Editing a minibinder against a Rhodococcus pyridoxamine 5'-phosphate oxidase family protein

The site on this Rhodococcus pyridoxamine 5'-phosphate oxidase family protein posed a mixed chemical problem. Nonpolar side chains lay beside exposed backbone and charges of both signs, so a binder had to cover greasy surface while compensating polar groups for the water they lost. The structures and outcomes described here were all computed, and none was measured.

Target sequence: MTMTAQDPAFSLADCIRLLRSVSVGRVVFTENALPALRPVTFAAVAGEVVIPADGVWSERFDGEFLAFEADGIDLSARNGWSVVVMGRATHLSFSDSVARFHDRTTVPWSIPSGTCHLVIDMEQVTGRRVTLMAVDVE

Starting binder, 71 residues: MSEKEKAKEVLKRVIEIIKKSGGDNEKIYEKIQDDDFLLDFVEEAMQKYGFKSLREGFSYLVNELKKILES

A model of the two together, with the target as the first chain:
């Protein structure tokens, strides 16, 4: 019991606000019985984490329970935040992606032909403030 | 604020959102997501009523109010 008492959790509203303040995070998954992660573009939209993806990758995770993490670091203050979203993932085909996002201002990217999405439902949302060890810079 | 007063405020906010959004569920959910008071309410409801996700909570709240507005 050494670390959790010093970094109080963010409220859900704070977590959503933090997620909406950045556009890059990482998906956490299992590959060949080992943990893996991939950096991705994302947006927190209508209770979901929305990730533009190629179809092969997004289809791989359809129906899977995944974790997603985003963070923001203030390099000068050596602190920041981390938000983890866990939930069921759904593959969205190109046509479904266009139907859901094209005529709305909810995602900050265009949807070129063939672009699919991976969507992670917000079943669990946990945020932590982080404090980072200072490092010497040349 | 009492539970009854809280419920009335939730209804007022969601009704306004539904009307402003033309009944478009995705726009409604985004506006609920951006309202701290409604988010706190949905989080409490998830714990009390066993919604699996934030979006499931949004959907329940909206669908119940749409039924009331259509009756």
């Amino acid at each position: 019991m050494t670390m959790t008492a010093q970094d109080p959790a963010f409220s859900l509203a704070d977590c959503i606000r933090l997620l909406r303040s950045v556009s890059v995070g990482r998906v956490v998954f299992t590959e060949n019985a080992l943990p893996a992660l991939r950096p991705v573009t994302f947006a927190a939209v209508a209770g979901e984490v929305v990730i533009p993806a190629d179809g092969v990758w997004s289809e791989r995770f359809d129906g899977e329970f995944l974790a997603f993490e985003a963070d923001g670091i203030d390099l000068s203050a050596r602190n920041g935040w981390s938000v983890v979203v866990m939930g069921r993932a759904t593959h969205l085909s190109f046509s479904d992606s266009v139907a859901r996002f094209h005529d709305r201002t909810t995602v900050p990217w265009s949807i070129p032909s063939g672009t699919c999405h991976l969507v992670i439902d917000m079943e669990q949302v946990t945020g932590r403030r982080v404090t980072l060890m200072a490092v010497d810079v040349e | 604020m009492s539970e009854k007063e809280k419920a009335k405020e939730v209804l007022k906010r969601v009704i306004e959102i539904i009307k402003k959004s033309g009944g478009d569920n995705e726009k409604i959910y985004e506006k609920i997501q951006d309202d701290d008071f409604l988010l706190d309410f949905v989080e409490e409801a998830m714990q009390k009523y066993g919604f699996k996700s934030l979006r499931e909570g949004f959907s329940y709240l909206v669908n119940e109010l749409k039924k009331i507005l259509e009756s």

Each mutant was built on the best design so far, called the reference, and compared with it. Edited residues always belong to the binder, and their contact partners to the target.

The first mutant had tyrosine in place of Gln33 and histidine in place of Ser53, and it underperformed in silico. Gln33 had hydrogen-bonded to the target backbone at Ala44, Ala46 and Gly47. Tyrosine packed there without those bonds, although its own backbone bonded to Arg20. Histidine lost serine's hydrogen bond to Asp121, and the binder shifted.

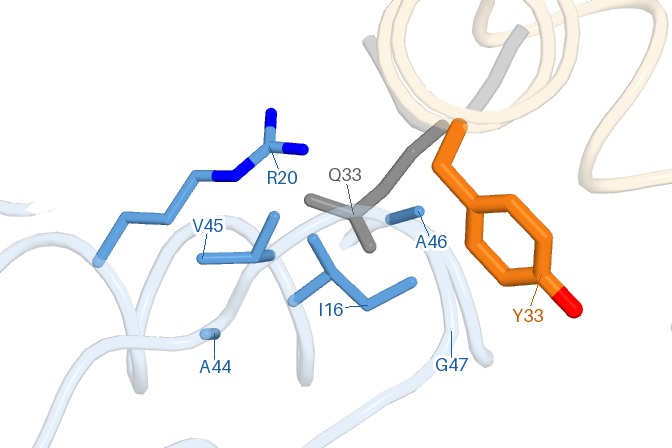
Tyrosine in place of Gln33 near target Ile16, Arg20 and Ala46, with the old side chain gray, the new one orange and target residues blue. The close-ups each come from a single predicted structure, whose polar contacts are dashed; only those that persist from model to model count as bonds in the text.

Lysine in place of Tyr29, with tyrosine in place of Gln33, was predicted to destabilize the complex greatly. Both original residues had rested against target Ala46. The mutant could not be placed reliably, so its new contacts were unknown.

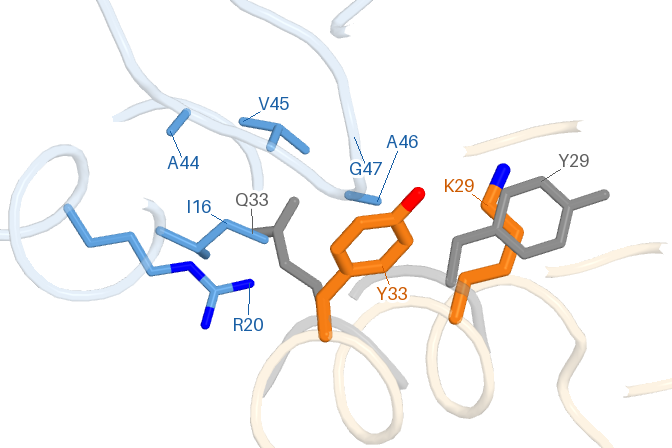
Lysine in place of Tyr29 and tyrosine in place of Gln33, near target Ile16 and Ala46.

Pairing tyrosine in place of Gln33 with phenylalanine in place of Glu43 gave a large predicted loss. Glu43 had lain against target Leu12. No dependable binding mode emerged, and losing the glutamine's hydrogen bonds was again a plausible cause.

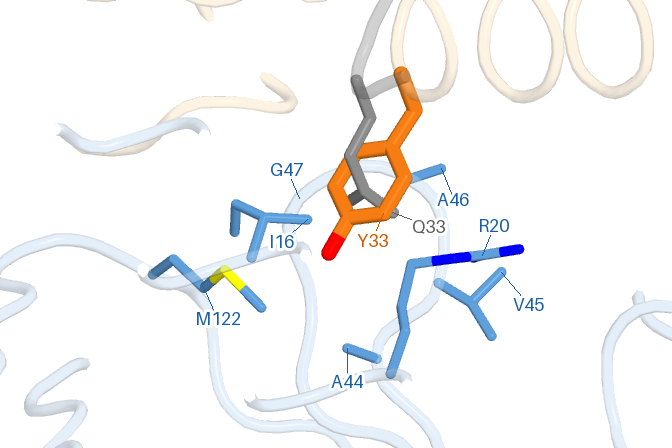
Tyrosine in place of Gln33, near target Ile16, Ala46 and Met122.

With histidine in place of Lys52 and proline in place of Arg55, the modelled interface deteriorated sharply. Position 52 only grazed target Glu123 either way. Arg55 had formed a salt bridge with Glu48 and a hydrogen bond to the Ala46 backbone. Proline packed nearby but could supply neither, and binder Ser53 also lost its bond to target Asp121.

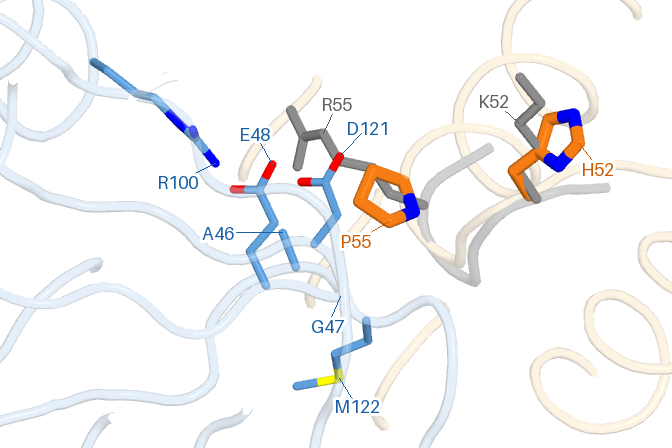
Histidine in place of Lys52 and proline in place of Arg55, near target Glu48 and Asp121.

Arginine in place of Glu43 and histidine in place of Leu54 made the design far less likely to bind, by the model. Leu54 had touched target Leu12 and Met122, bonding to the latter backbone to backbone. A polar ring may have suited this greasy spot poorly, but the mutant's placement was too uncertain to tell.

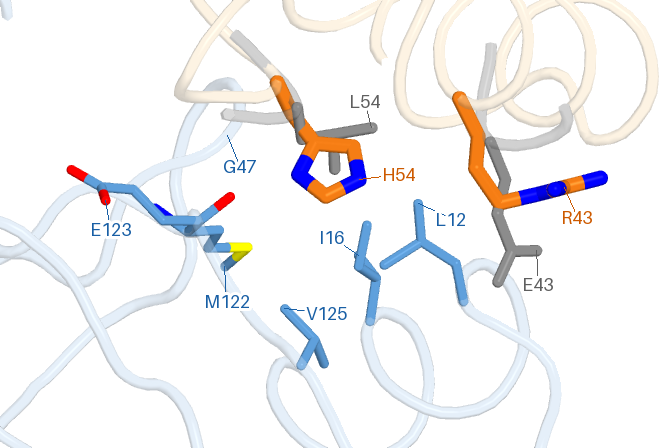
Arginine in place of Glu43 and histidine in place of Leu54, near target Leu12 and Met122.

Methionine in place of Gln33, with isoleucine in place of Gly50, brought a predicted loss. Position 50 had no lasting target contact before or after. Methionine covered Ile16 and the stretch from Ala44 to Gly47 without glutamine's hydrogen bonds, suggesting that packing could not substitute for them.

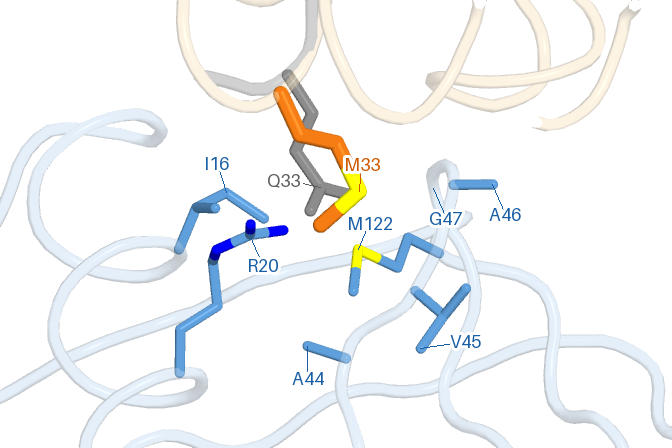
Methionine in place of Gln33, near target Ile16 and Ala44 through Gly47.

Isoleucine in place of Leu39 and alanine in place of Leu54 left the prediction about level. Alanine gave up leucine's packing but kept the backbone bond to target Met122. Isoleucine held Ala13 and Ile16 and also reached Leu12, perhaps compensating. The starting design remained the reference.

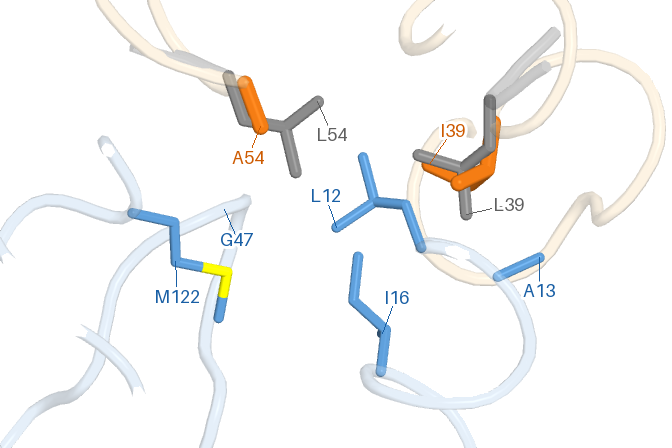
Isoleucine in place of Leu39 and alanine in place of Leu54, near target Leu12, Ile16 and Met122.

A mutant with glutamine in place of Glu30 and leucine in place of Ser53 underperformed badly in silico. Glu30 had touched target Val45, and Ser53 had bonded to Asp121. Leucine lacks serine's hydroxyl, but with no trustworthy structure, neither edit could be singled out.

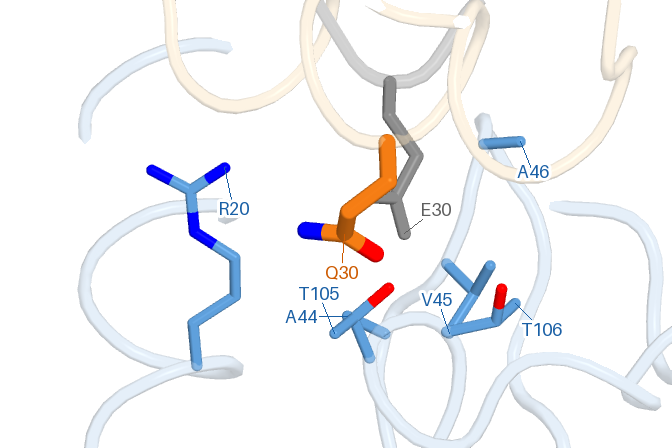
Glutamine in place of Glu30, near target Val45 and Ala46.

Histidine in place of Leu39 and tyrosine in place of Leu54 produced a large predicted loss. The leucines had covered target Leu12, Ala13, Ile16 and Met122. Rigid, more polar rings probably fitted that patch poorly, though the model settled on no convincing arrangement.

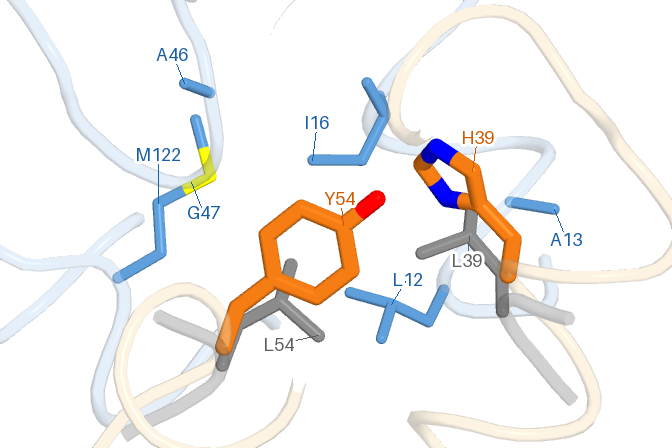
Histidine in place of Leu39 and tyrosine in place of Leu54, near target Leu12, Ile16 and Met122.

Tryptophan in place of Asp34 and tyrosine in place of Arg55 were predicted to destabilize the complex severely. The rings lay against target Arg20 and Glu48, respectively, where salt bridges had been. As with proline at position 55, the hydrogen bonds from that position to target Ala46 and from binder Ser53 to target Asp121 disappeared.

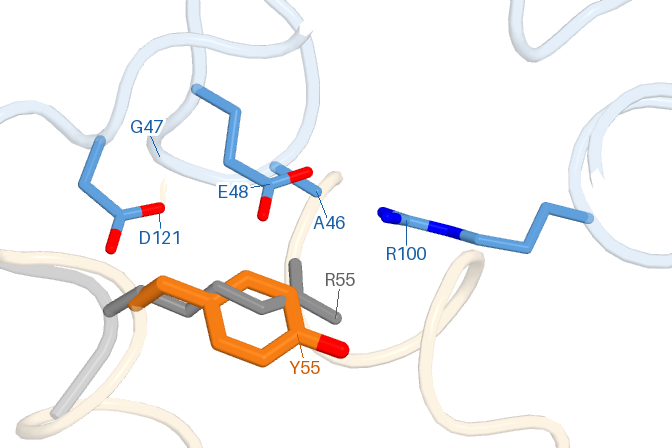
Tyrosine in place of Arg55, near target Ala46, Glu48 and Asp121.

With glutamine in place of Asp34 and methionine in place of Phe58, the modelled interface improved, and this mutant became the reference. Glutamine traded the Arg20 salt bridge for packing. Methionine only brushed Ala46 and Gly47, whereas phenylalanine had rested on Ala46. Its flexibility may have helped binder Leu54 settle against target Gly47.

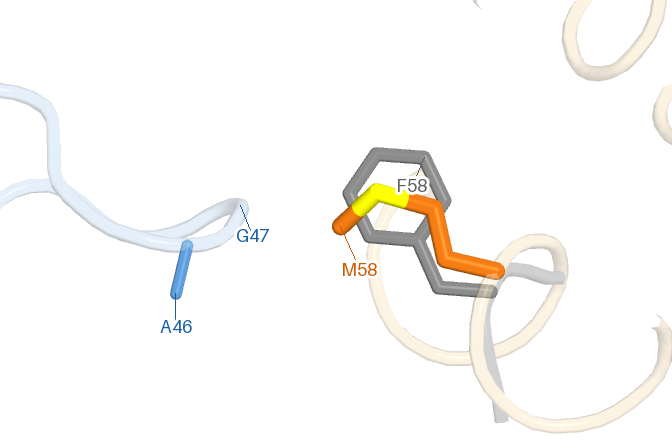
Methionine in place of Phe58, near target Ala46 and Gly47.

Aspartate in place of both Gln34 and Glu43 made little predicted difference and was not kept. The salt bridge to target Arg20 returned, and Asp43 still touched Leu12. This suggested that the preceding gain owed more to Met58, although the accompanying edit prevented a clean test.

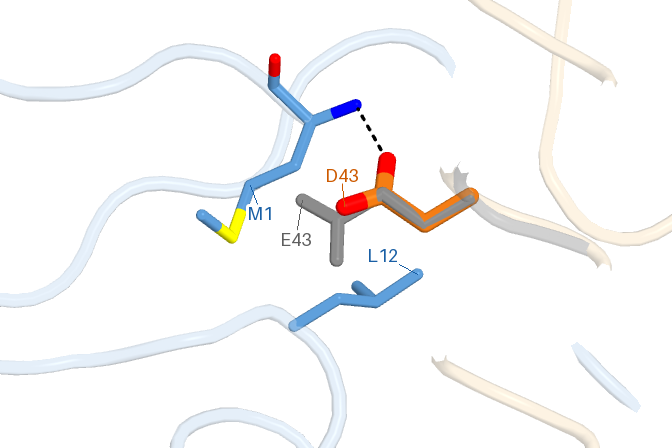
Aspartate in place of Glu43, near target Met1 and Leu12.

Tyrosine in place of both Gln33 and Asp40 made binding much less likely, by the model. Tyr40 leaned on target Ala13, while binder Asp36 lost that contact. Tyr33 packed widely and bonded to the Ala44 backbone, but the bonds to Ala46 and Gly47 were gone, which probably outweighed the added coverage.

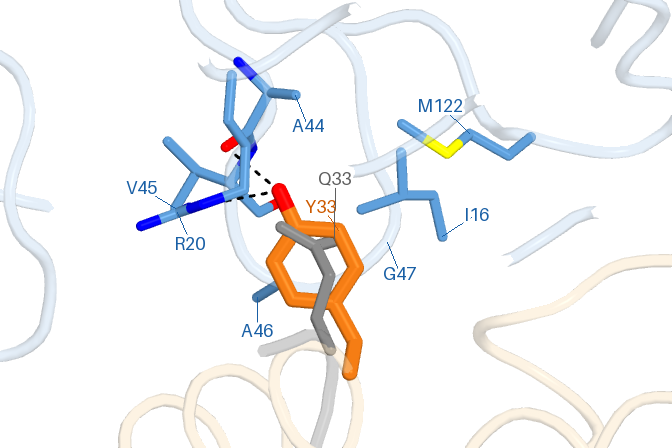
Tyrosine in place of Gln33, near target Arg20, Ala44, Ala46 and Gly47.

The mutant with leucine in place of Tyr29 and alanine in place of Leu65 outperformed the reference in silico and replaced it. Leucine kept the contact with target Ala46, and position 65 stayed off the interface. Binder Lys27 gained a salt bridge to target Asp103, and binder Leu54 reached target Ile16, so the smaller residues may have let the helices settle differently.

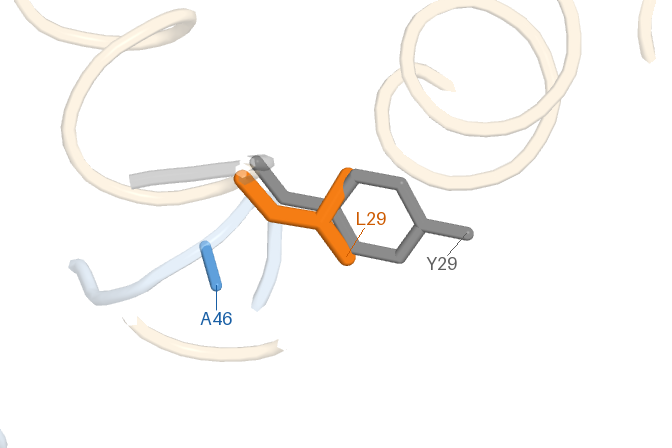
Leucine in place of Tyr29, beside target Ala46.

Phenylalanine in place of Glu43 and serine in place of Gln47 led to a predicted loss. Phenylalanine still touched target Leu12 but could not make the hydrogen bond that Glu43 now formed to its backbone. That seemed a likelier cause than losing the faint contact between Gln47 and target Met3.

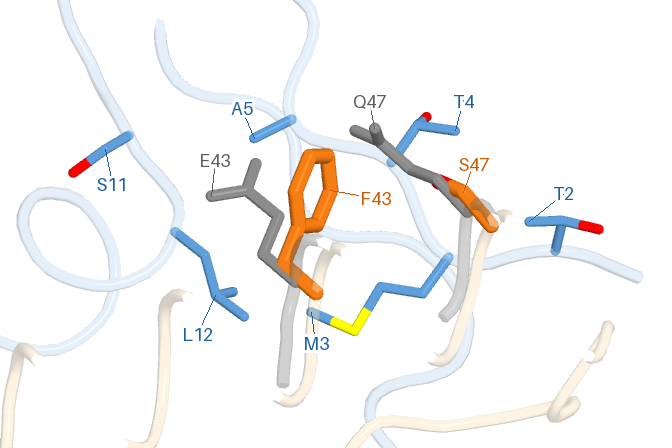
Phenylalanine in place of Glu43 and serine in place of Gln47, near target Met3 and Leu12.

Isoleucine in place of Met46 and valine in place of Leu54 were predicted to stabilize the complex, and both were kept. Valine retained the packing and backbone bond with target Met122, and touched Leu12 instead of Ile16 and Gly47. Binder Gln33 also picked up target Val45. Position 46 made no lasting target contact, but an indirect contribution remained possible.

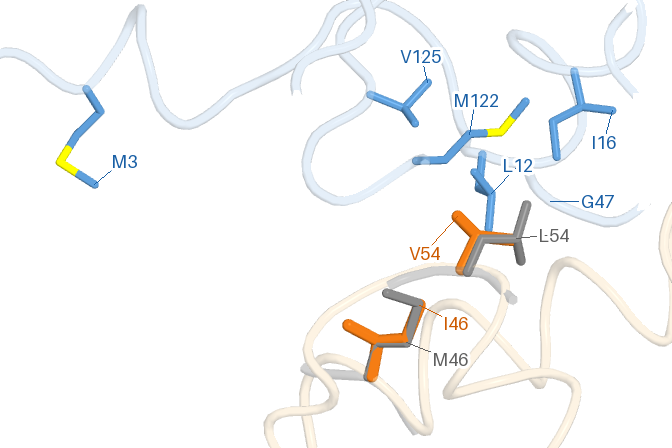
Isoleucine in place of Met46 and valine in place of Leu54, near target Leu12, Ile16 and Met122.

That mutant was the best overall and far outperformed the start in silico, with a confidently predicted interface. It carried Leu29, Gln34, Ile46, Val54, Met58 and Ala65.

Final binder: MSEKEKAKEVLKRVIEIIKKSGGDNEKILEKIQQDDFLLDFVEEAIQKYGFKSVREGMSYLVNEAKKILES

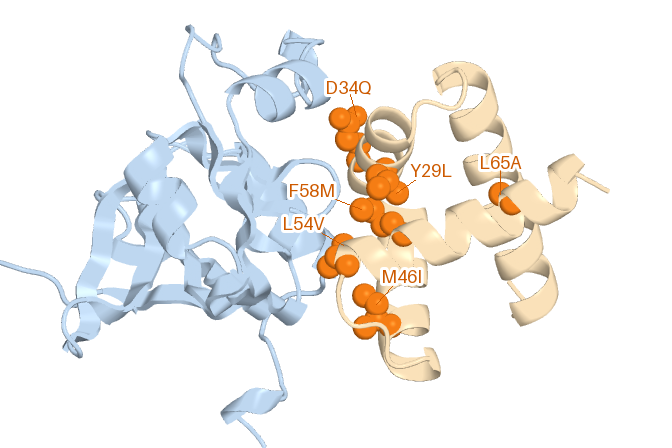
The final complex, with the target pale blue, the binder pale orange and side chains that differ from the start as orange spheres.

The predictions favored a binder that kept its polar anchors: Gln33 for the target backbone at Ala44, Ala46 and Gly47, Ser53 for target Asp121, and Arg55 for target Glu48 and Ala46. Around them, they favored aliphatic side chains at binder positions 39 and 54 over the target's Leu12, Ile16 and Met122 patch, leucine at 29 and methionine at 58 beside target Ala46, and an acidic residue at 43. Position 34 accepted aspartate or glutamine. Although edits always came in pairs, the predictions argued against polar rings at 39 and 54, and most consistently against trading the anchors' hydrogen bonds for bulkier packing.